Engineer: Which surface of the target, galactoside O-acetyltransferase from Solidesulfovibrio, does this nanobody cover?

Analyst: A patch made mostly of loops, with short stretches of strand and a little helix. Every structure and binding effect here is computed, and none is measured.

Engineer: The target sequence, possibly a single domain, is MPLPPVPRLLKALRSLLRFAAAHCPVHGVRVALLRRSGIHIGPRAYVNLGFVAVDGFRPGLVSIGEEASLAPGVALVGEASPNNSFLGRRYDVIRRAPVVISDGAWLGVNAVVLPGVTVGRGAIVGAGAVVTRDVPDFAIAAGVPARVIGDVRDRPKRGNDVR

The starting nanobody is QVQLVESGGGLVQAGGSLRLSCAASESIFSTYNMGWFRQAPGPEREFVATITRSSGSTYYRNSVKGRFTISRDNAKNTVYLQMNNMKPEDTAVYYCAAWGSSYDSYNYELIYWGQGTQVTVSS

This is the structural model for those sequences.
């Protein structure tokens, strides 16, 4: 059973909220607007300007965990649809699946996460990466398509204040 | 064809507990991330909880965090949603879902849905 369509009025309201968030330099207000538009965003997450969610304005299709850090230009794609293209009428090409950025994950500038991907707790995604598969907890992933290249727990720890 | 089967729904008093089960085919369970969505009266289905296939990592909608627990039993190809301290706003049809984290094939359905199970929380 496919997801029901989003009512046109709610879609319009959420679109206006996304437009306002995209132009709001005050981080707290930007996050509040994104939350009202249907993106689940946990406490103390940081979502930089240039952030894009492609979710068809469906609440809960894109989730950002507690203390996650999204650098400028990050795109989270929960719904890939050709809109008005004949491709959507003729072929089964629409891709729609949850995107989850887990607690503490850090996504670099212009990283892109595709439908159905979970970025694990404390994982790092390199700048410009295109994440096509789940990234394990604490993994470091980079490239196009992204591949796991390390584990953040192998990095040197800072002094006594670092956990 | 039905590849996900929910069970365990019903009526529960506010503050009570209920456990939902989602039995999946072996192919679905071994391949896809799984989770729960719910739909209260109204047009939209909302995310509730996710468990990843690879690491078993879990993620929850904030309103259920600390009250609901998602888990999986690999021997039974089953995902559970333990719902504790339930509130009237948890009343909804709960849907099990499974979806892929691999994009090597763009021509396949990314989300499989169960038929849903009704959960009603009386005040």
């Amino acid at each position: 059973m496919p997801l029901p369509p989003v009512p046109r009025l709610l879609k319009a309201l959420r679109s206006l909220l996304r437009f306002a968030a995209a132009h709001c330099p005050v981080h707290g207000v930007r996050v509040a607007l994104l939350r009202r538009s249907g993106i689940h965003i946990g406490p103390r997450a940081y979502v930089n300007l240039g952030f894009v969610a492609v979710d068809g304005f469906r609440p809960g299709l894109v989730s950002i965990g507690e203390e996650a850090s999204l650098a400028p230009g990050v795109a989270l794609v929960g719904e890939a649809s050709p809109n008005n293209s004949f491709l959507g009428r003729r072929y089964d090409v629409i891709r729609r699946a949850p995107v989850v950025i887990s607690d503490g994950a850090w996504l670099g500038v212009n990283a892109v996460v595709l439908p159905g991907v979970t970025v694990g707790r404390g994982a790092i995604v390199g700048a410009g990466a295109v994440v096509t598969r789940d990234v394990p907890d604490f993994a470091i992933a980079a490239g196009v398509p992204a591949r796991v290249i390390g584990d953040v727990r192998d990095r040197p720890k800072r002094g006594n204040d670092v956990r | 064809q039905v590849q996900l089967v929910e069970s365990g729904g019903g009526l529960v008093q506010a503050g009570g507990s209920l456990r939902l089960s989602c039995a999946a085919s072996e192919s679905i369970f071994s391949t896809y991330n799984m989770g729960w969505f719910r739909q209260a009266p109204g047009p939209e289905r909302e995310f509730v909880a996710t468990i990843t296939r690879s690491s078993g990592s879990t993620y929850y909608r904030n309103s259920v965090k600390g009250r609901f627990t998602i888990s999986r039993d690999n021997a039974k190809n089953t995902v559970y949603l333990q719902m504790n301290n339930m509130k009237p706003e948890d009343t909804a049809v709960y849907y099990c879902a499974a979806w892929g984290s691999s994009y090597d094939s763009y021509n396949y359905e990314l989300i499989y849905w169960g038929q849903g199970t009704q959960v009603t929380v009386s005040s």

Numbering runs sequentially along each chain, not by an antibody scheme. What does S to G at position 101, in the binder's CDR3, do?

Analyst: It ranks worse, so the starting design remains the running best. Neither version has a reliable placement on the target, so contacts cannot explain the drop. Glycine generally loosens a loop, but that is only a possible cause.

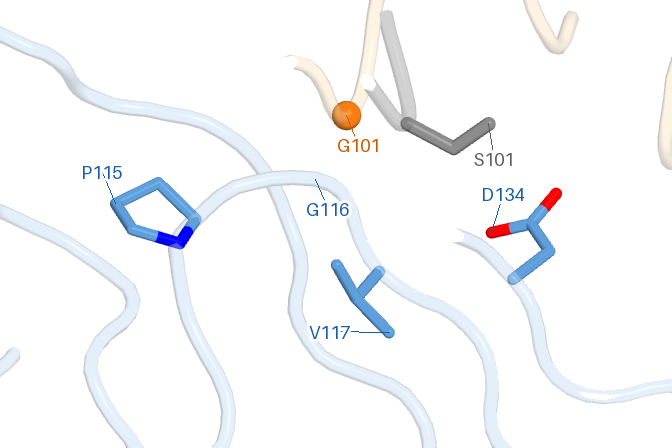
S to G at position 101, with the old side chain gray, the new residue orange, and the target's P115, G116, V117 and D134 blue. Throughout, dashed lines are the polar contacts of just the one model drawn; a bond that most other predictions lack is treated as absent in the text.

Engineer: What about L to M at position 110, also in CDR3?

Analyst: The ranking stays about the same, and the mutation is not kept. Methionine just grazes the target's R96, while the leucine has no dependable pose for comparison. Both are greasy side chains of similar size.

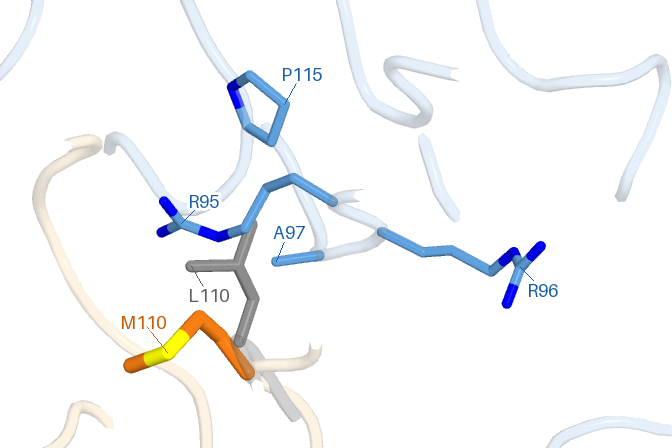
L to M at position 110, shown with the target's R95, R96, A97 and P115.

Engineer: And Y to F at position 59, in CDR2?

Analyst: This variant ranks far better and becomes the running best. Where the tyrosine design has no settled position, the phenylalanine lies against the target's H40, S63, G65, V100 and S102. The only chemical difference is the loss of a hydroxyl. I infer that this surface, formed largely by small side chains and a valine, suits a wholly nonpolar ring.

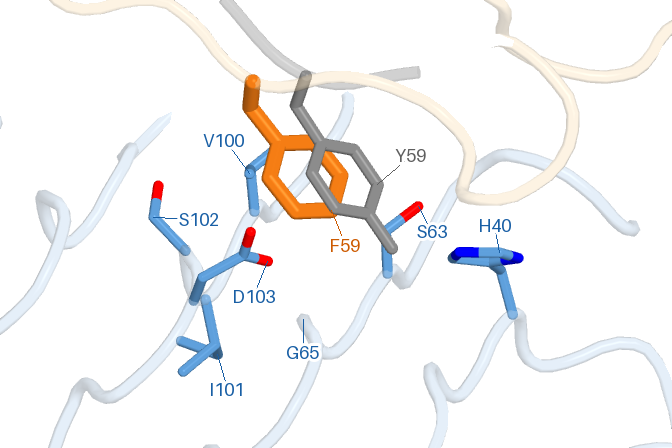
Y to F at position 59, with the target's H40, S63, G65, V100 and S102.

Engineer: With F59 in the binder, what comes of I to L at position 111, in CDR3?

Analyst: It ranks better and is carried forward. Both side chains rest on the target's P98, but the variant adds a hydrogen bond from the backbone of the binder's S102 to the target's R95. Leucine branches farther from the backbone than isoleucine, which may let the loop settle differently.

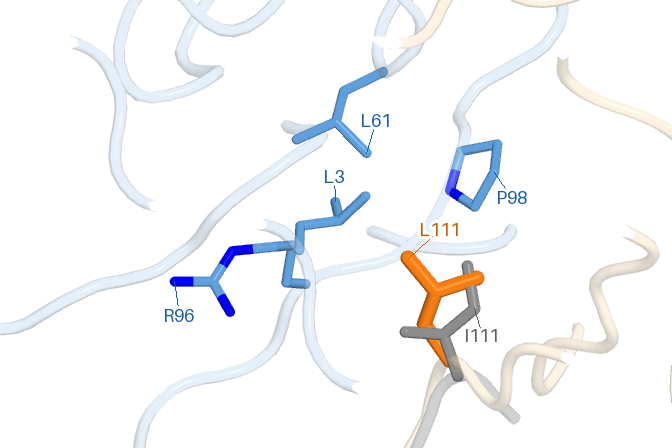
I to L at position 111, with the target's L3, L61, R96 and P98.

Engineer: How does L to Y at position 110 fare?

Analyst: It ranks about level with the running best, so leucine stays. Leucine lies against the target's R95. Tyrosine does too, while also reaching A97 and P115 and hydrogen bonding to the P115 backbone. However, the binder's S102 loses its backbone bond to the target's R95, and the gains and loss may cancel.

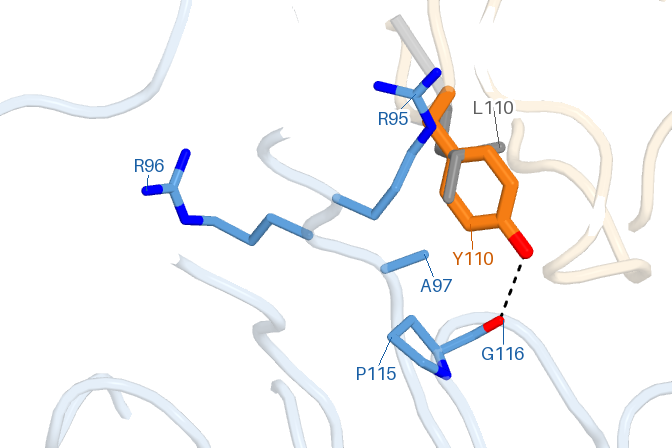
L to Y at position 110, beside the target's R95, A97, P115 and G116.

Engineer: Suppose the mutation is F to D at position 59.

Analyst: That ranks far worse, and phenylalanine stays. Of the ring's contacts with the target's S63, G65, V100 and S102, aspartate keeps only V100, and it brings a negative charge close to the target's D103. Lost packing and charge repulsion probably both hurt. Nearby, the binder's Y60 and N62 rearrange their bonds around the target's H40, and the binder's S102 loses its bond to the target's R95.

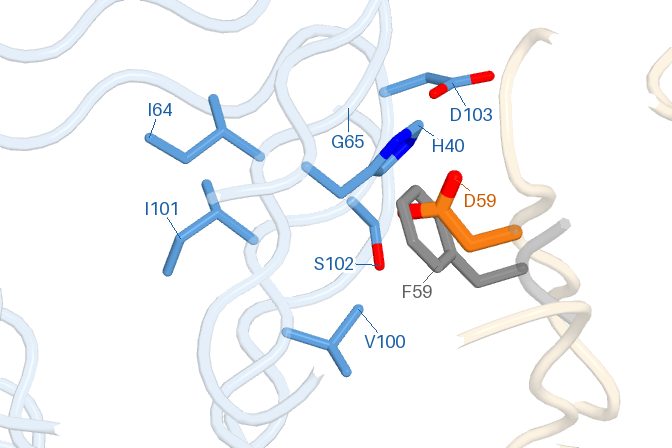
F to D at position 59, with the target's H40, G65, V100, S102 and D103.

Engineer: What happens with N to W at position 107, in CDR3?

Analyst: The variant ranks worse and is dropped. Tryptophan, like asparagine, only brushes the target's R95, so the big ring finds nothing new to cover. The binder's N62 leaves the target's P43, and the binder's S102 again loses its backbone bond. The bulk may disturb the loop, though the contacts do not establish that.

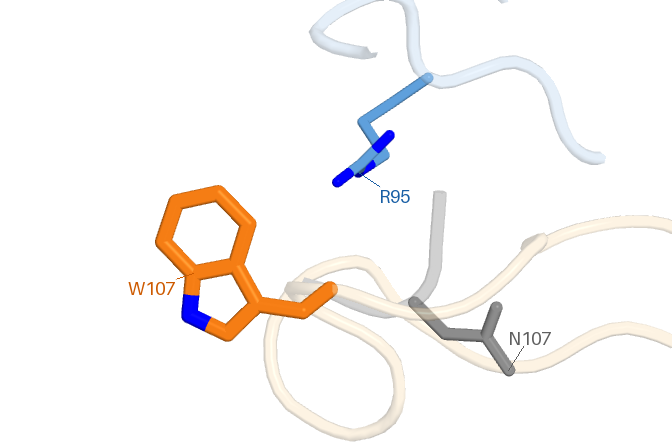
N to W at position 107, with the target's R95.

Engineer: And L to F at position 110?

Analyst: There is no real change in rank, so it is not adopted. Phenylalanine gives up leucine's packing on the target's R95 and only skims D92. The binder's N33 gains a hydrogen bond to the backbone of the target's G116, while the binder's N62 and S102 lose backbone bonds and its Y103 leaves the target's T132. These shifts do not explain why the rank holds.

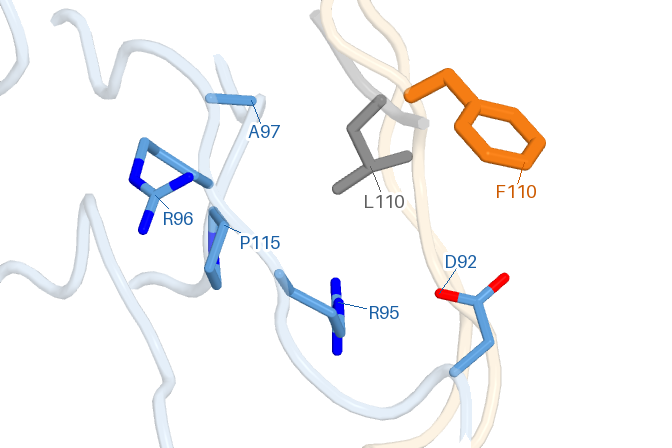
L to F at position 110, among the target's D92, R95, R96, A97 and P115.

Engineer: What does Y to F at position 106, in CDR3, do?

Analyst: It ranks much the same, and tyrosine stays. The tyrosine hardly reaches the target's R95, and phenylalanine makes no lasting contact. Removing a hydroxyl seems to matter little this far out on the edge of the interface.

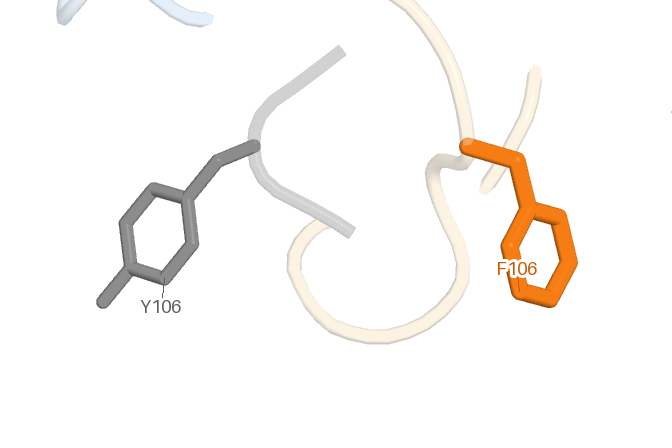
Y to F at position 106, with the old binder laid onto the new pose and no target residue close enough to draw.

Engineer: What about F to Y at position 59, now that the binder carries L111?

Analyst: Far worse is how it ranks, so F59 remains. Tyrosine keeps the target's V100 and S102 but trades S63 and G65 for T118 and G120, and hydrogen bonds to D137. The binder's W99 gains a bond to the backbone of the target's G116, but the binder's F47 comes off the target's H40. The hydroxyl's need for a polar partner may draw the ring out of its preferred seat.

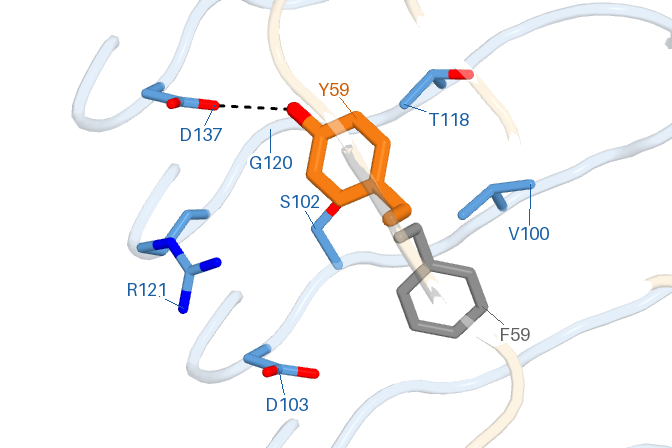
F to Y at position 59, with the target's V100, S102, T118, G120 and D137.

Engineer: And F to M at position 59?

Analyst: Methionine ranks worse and is set aside. It retains the target's G65, V100 and S102 and exchanges S63 for I64. The binder's N33, S55 and Y60 gain hydrogen bonds, but its T52 leaves the target's T118 and its N62 loses the target's H40 and P43. A flexible nonpolar chain can cover similar ground, though probably less snugly than a flat ring.

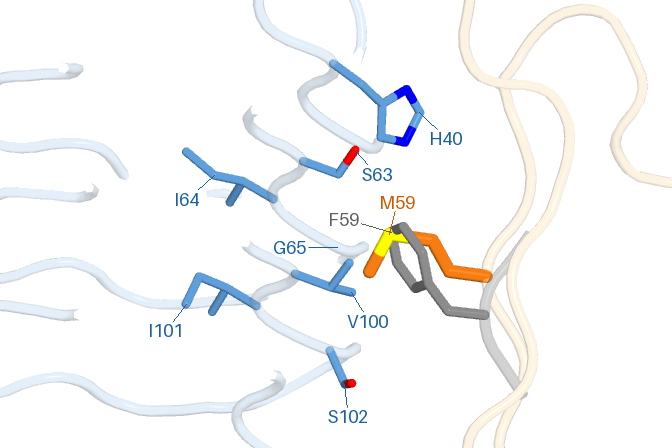
F to M at position 59, with the target's S63, I64, G65, V100 and S102.

Engineer: How about F to L at position 59?

Analyst: This mutation also ranks worse, leaving the running best unchanged. Leucine rests against the target's H40 and abandons S63, G65, V100 and S102. Hydrogen bonds shift elsewhere, and the binder's W99 loses the target's A97. Being nonpolar appears to be only part of the requirement, with the ring's shape and reach mattering too.

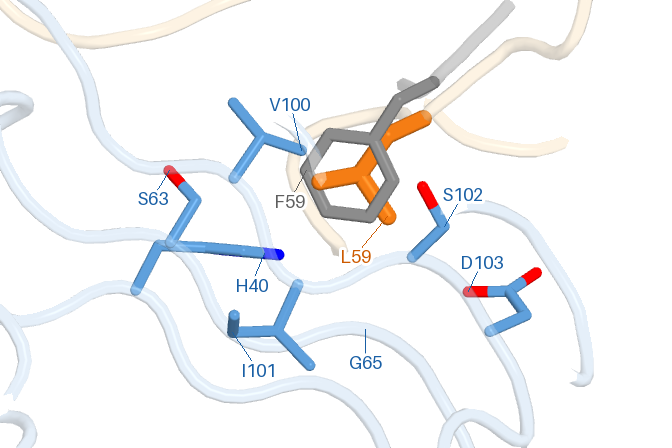
F to L at position 59, with the target's H40, S63, G65, V100 and S102.

Engineer: What comes of S to Q at position 101?

Analyst: It ranks better, and this variant takes over as the running best. Serine makes only glancing contact with the target's G116, V117, T132, R133 and D134, whereas glutamine packs against V117. Its longer side chain plausibly bridges a gap that serine leaves open. That would fit glycine's poorer rank, although that comparison lacks a reliable pose.

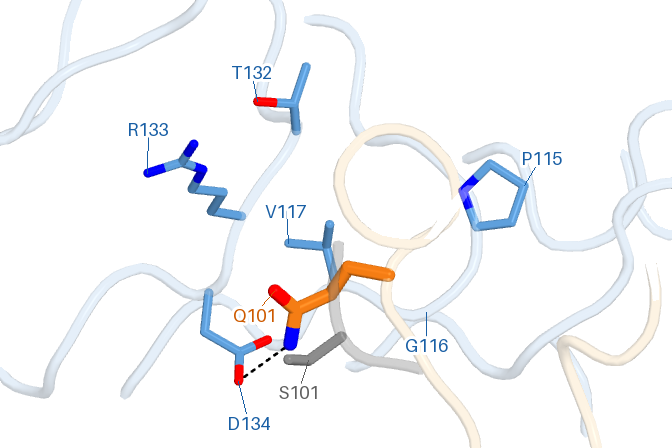
S to Q at position 101, with the target's G116, V117, T132, R133 and D134.

Engineer: With Q101 in the binder, how does F to Y at position 59 fare?

Analyst: Once again it ranks far worse and is discarded. Tyrosine leaves the target's S63 and G65, touches T118 and hydrogen bonds to D137. The binder's F47 loses the target's H40, and the binder's L110 loses the target's A97. The repeated shift supports the inference that the hydroxyl displaces the ring.

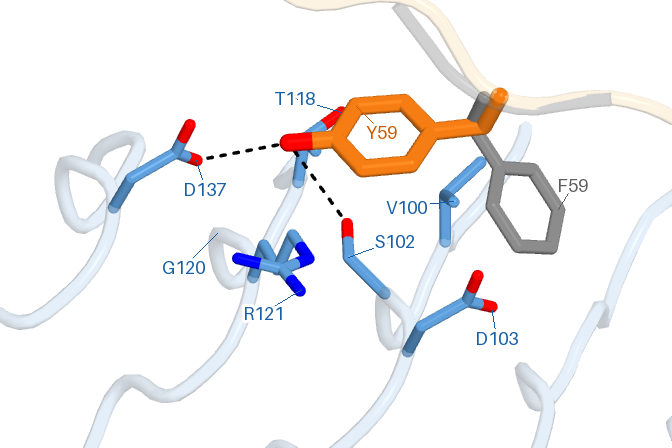
F to Y at position 59 in the Q101 binder, with the target's V100, S102, T118 and D137.

Engineer: And L to E at position 110?

Analyst: Glutamate ranks worse, so leucine is retained. Leucine here packs against the target's R95 and A97. Glutamate keeps R95 and forms a salt bridge with it, but loses A97. Since methionine, tyrosine and phenylalanine are tolerated, the charge is the likelier problem. The salt bridge may not repay the cost of pulling a carboxylate partly out of water.

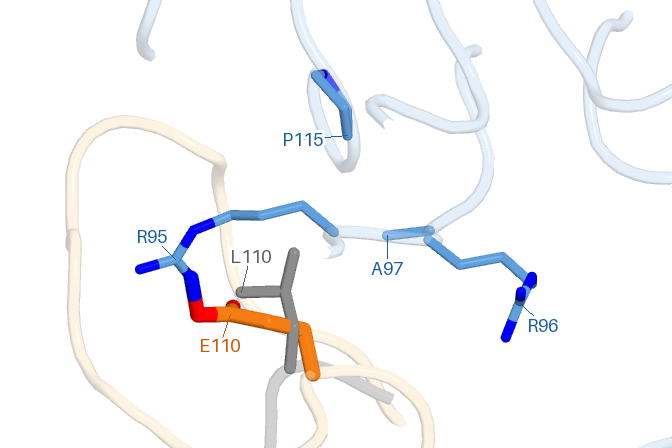
L to E at position 110, with the target's R95, R96, A97 and P115.

Engineer: What does Y to G at position 108, in CDR3, do?

Analyst: The rank is essentially unchanged, and the mutation is not kept. Tyrosine scarcely meets the target's D92, while glycine's backbone hydrogen bonds to the target's D92 and R95. The ring seems dispensable, and added flexibility may offset the new bonds.

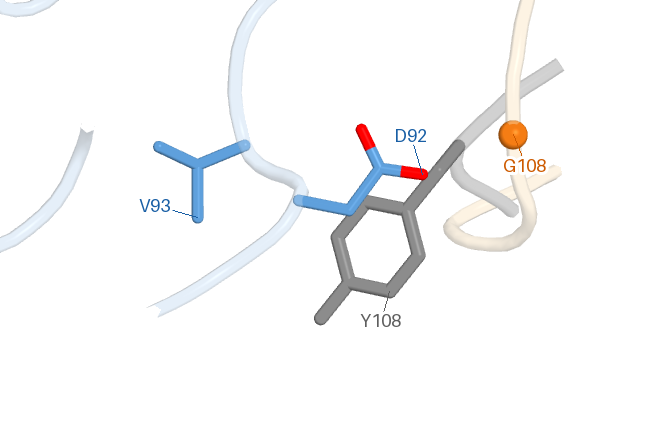
Y to G at position 108, with the target's D92 and V93.

Engineer: Which design is best overall?

Analyst: The one combining Y to F at position 59, I to L at position 111 and S to Q at position 101. It ranks far better than the start, and its predicted interface is confident.

Its sequence is QVQLVESGGGLVQAGGSLRLSCAASESIFSTYNMGWFRQAPGPEREFVATITRSSGSTFYRNSVKGRFTISRDNAKNTVYLQMNNMKPEDTAVYYCAAWGQSYDSYNYELLYWGQGTQVTVSS

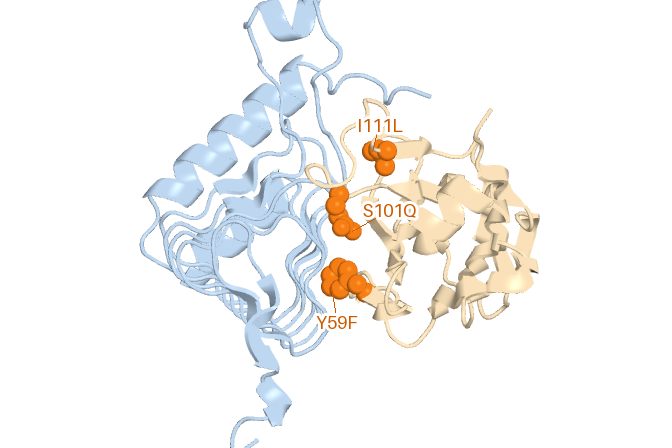
The whole final complex, with the target pale blue, the binder pale orange, and side chains that differ from the start as orange spheres.

Engineer: So what does this target want from a binder?

Analyst: Above all, the predictions favor phenylalanine at binder position 59, lying across the target's S63, G65, V100 and S102. In CDR3 they favor glutamine at 101 against the target's V117, leucine at 111, which ends up against the target's R96, and an uncharged, largely nonpolar side chain at 110 near the target's R95 and A97. The side chains at binder positions 106 and 108 seem to matter little.

Other modelled contacts are never tested by mutation. The binder's W99 covers the target's A97, P98 and G116, and its framework F37 and F47 rest on the target's P98 and H40, respectively. Salt bridges join binder E44 to target R14, binder K65 to target E66 and D103, and binder D104 to target R133.

The predictions disfavor a hydroxyl on the ring at binder position 59, a negative charge at 59 or 110, tryptophan at 107 and, less certainly, glycine at 101. Methionine and leucine fall short of the ring at 59. On this surface they favor well-fitted packing over a hydrogen bond or salt bridge gained at its expense.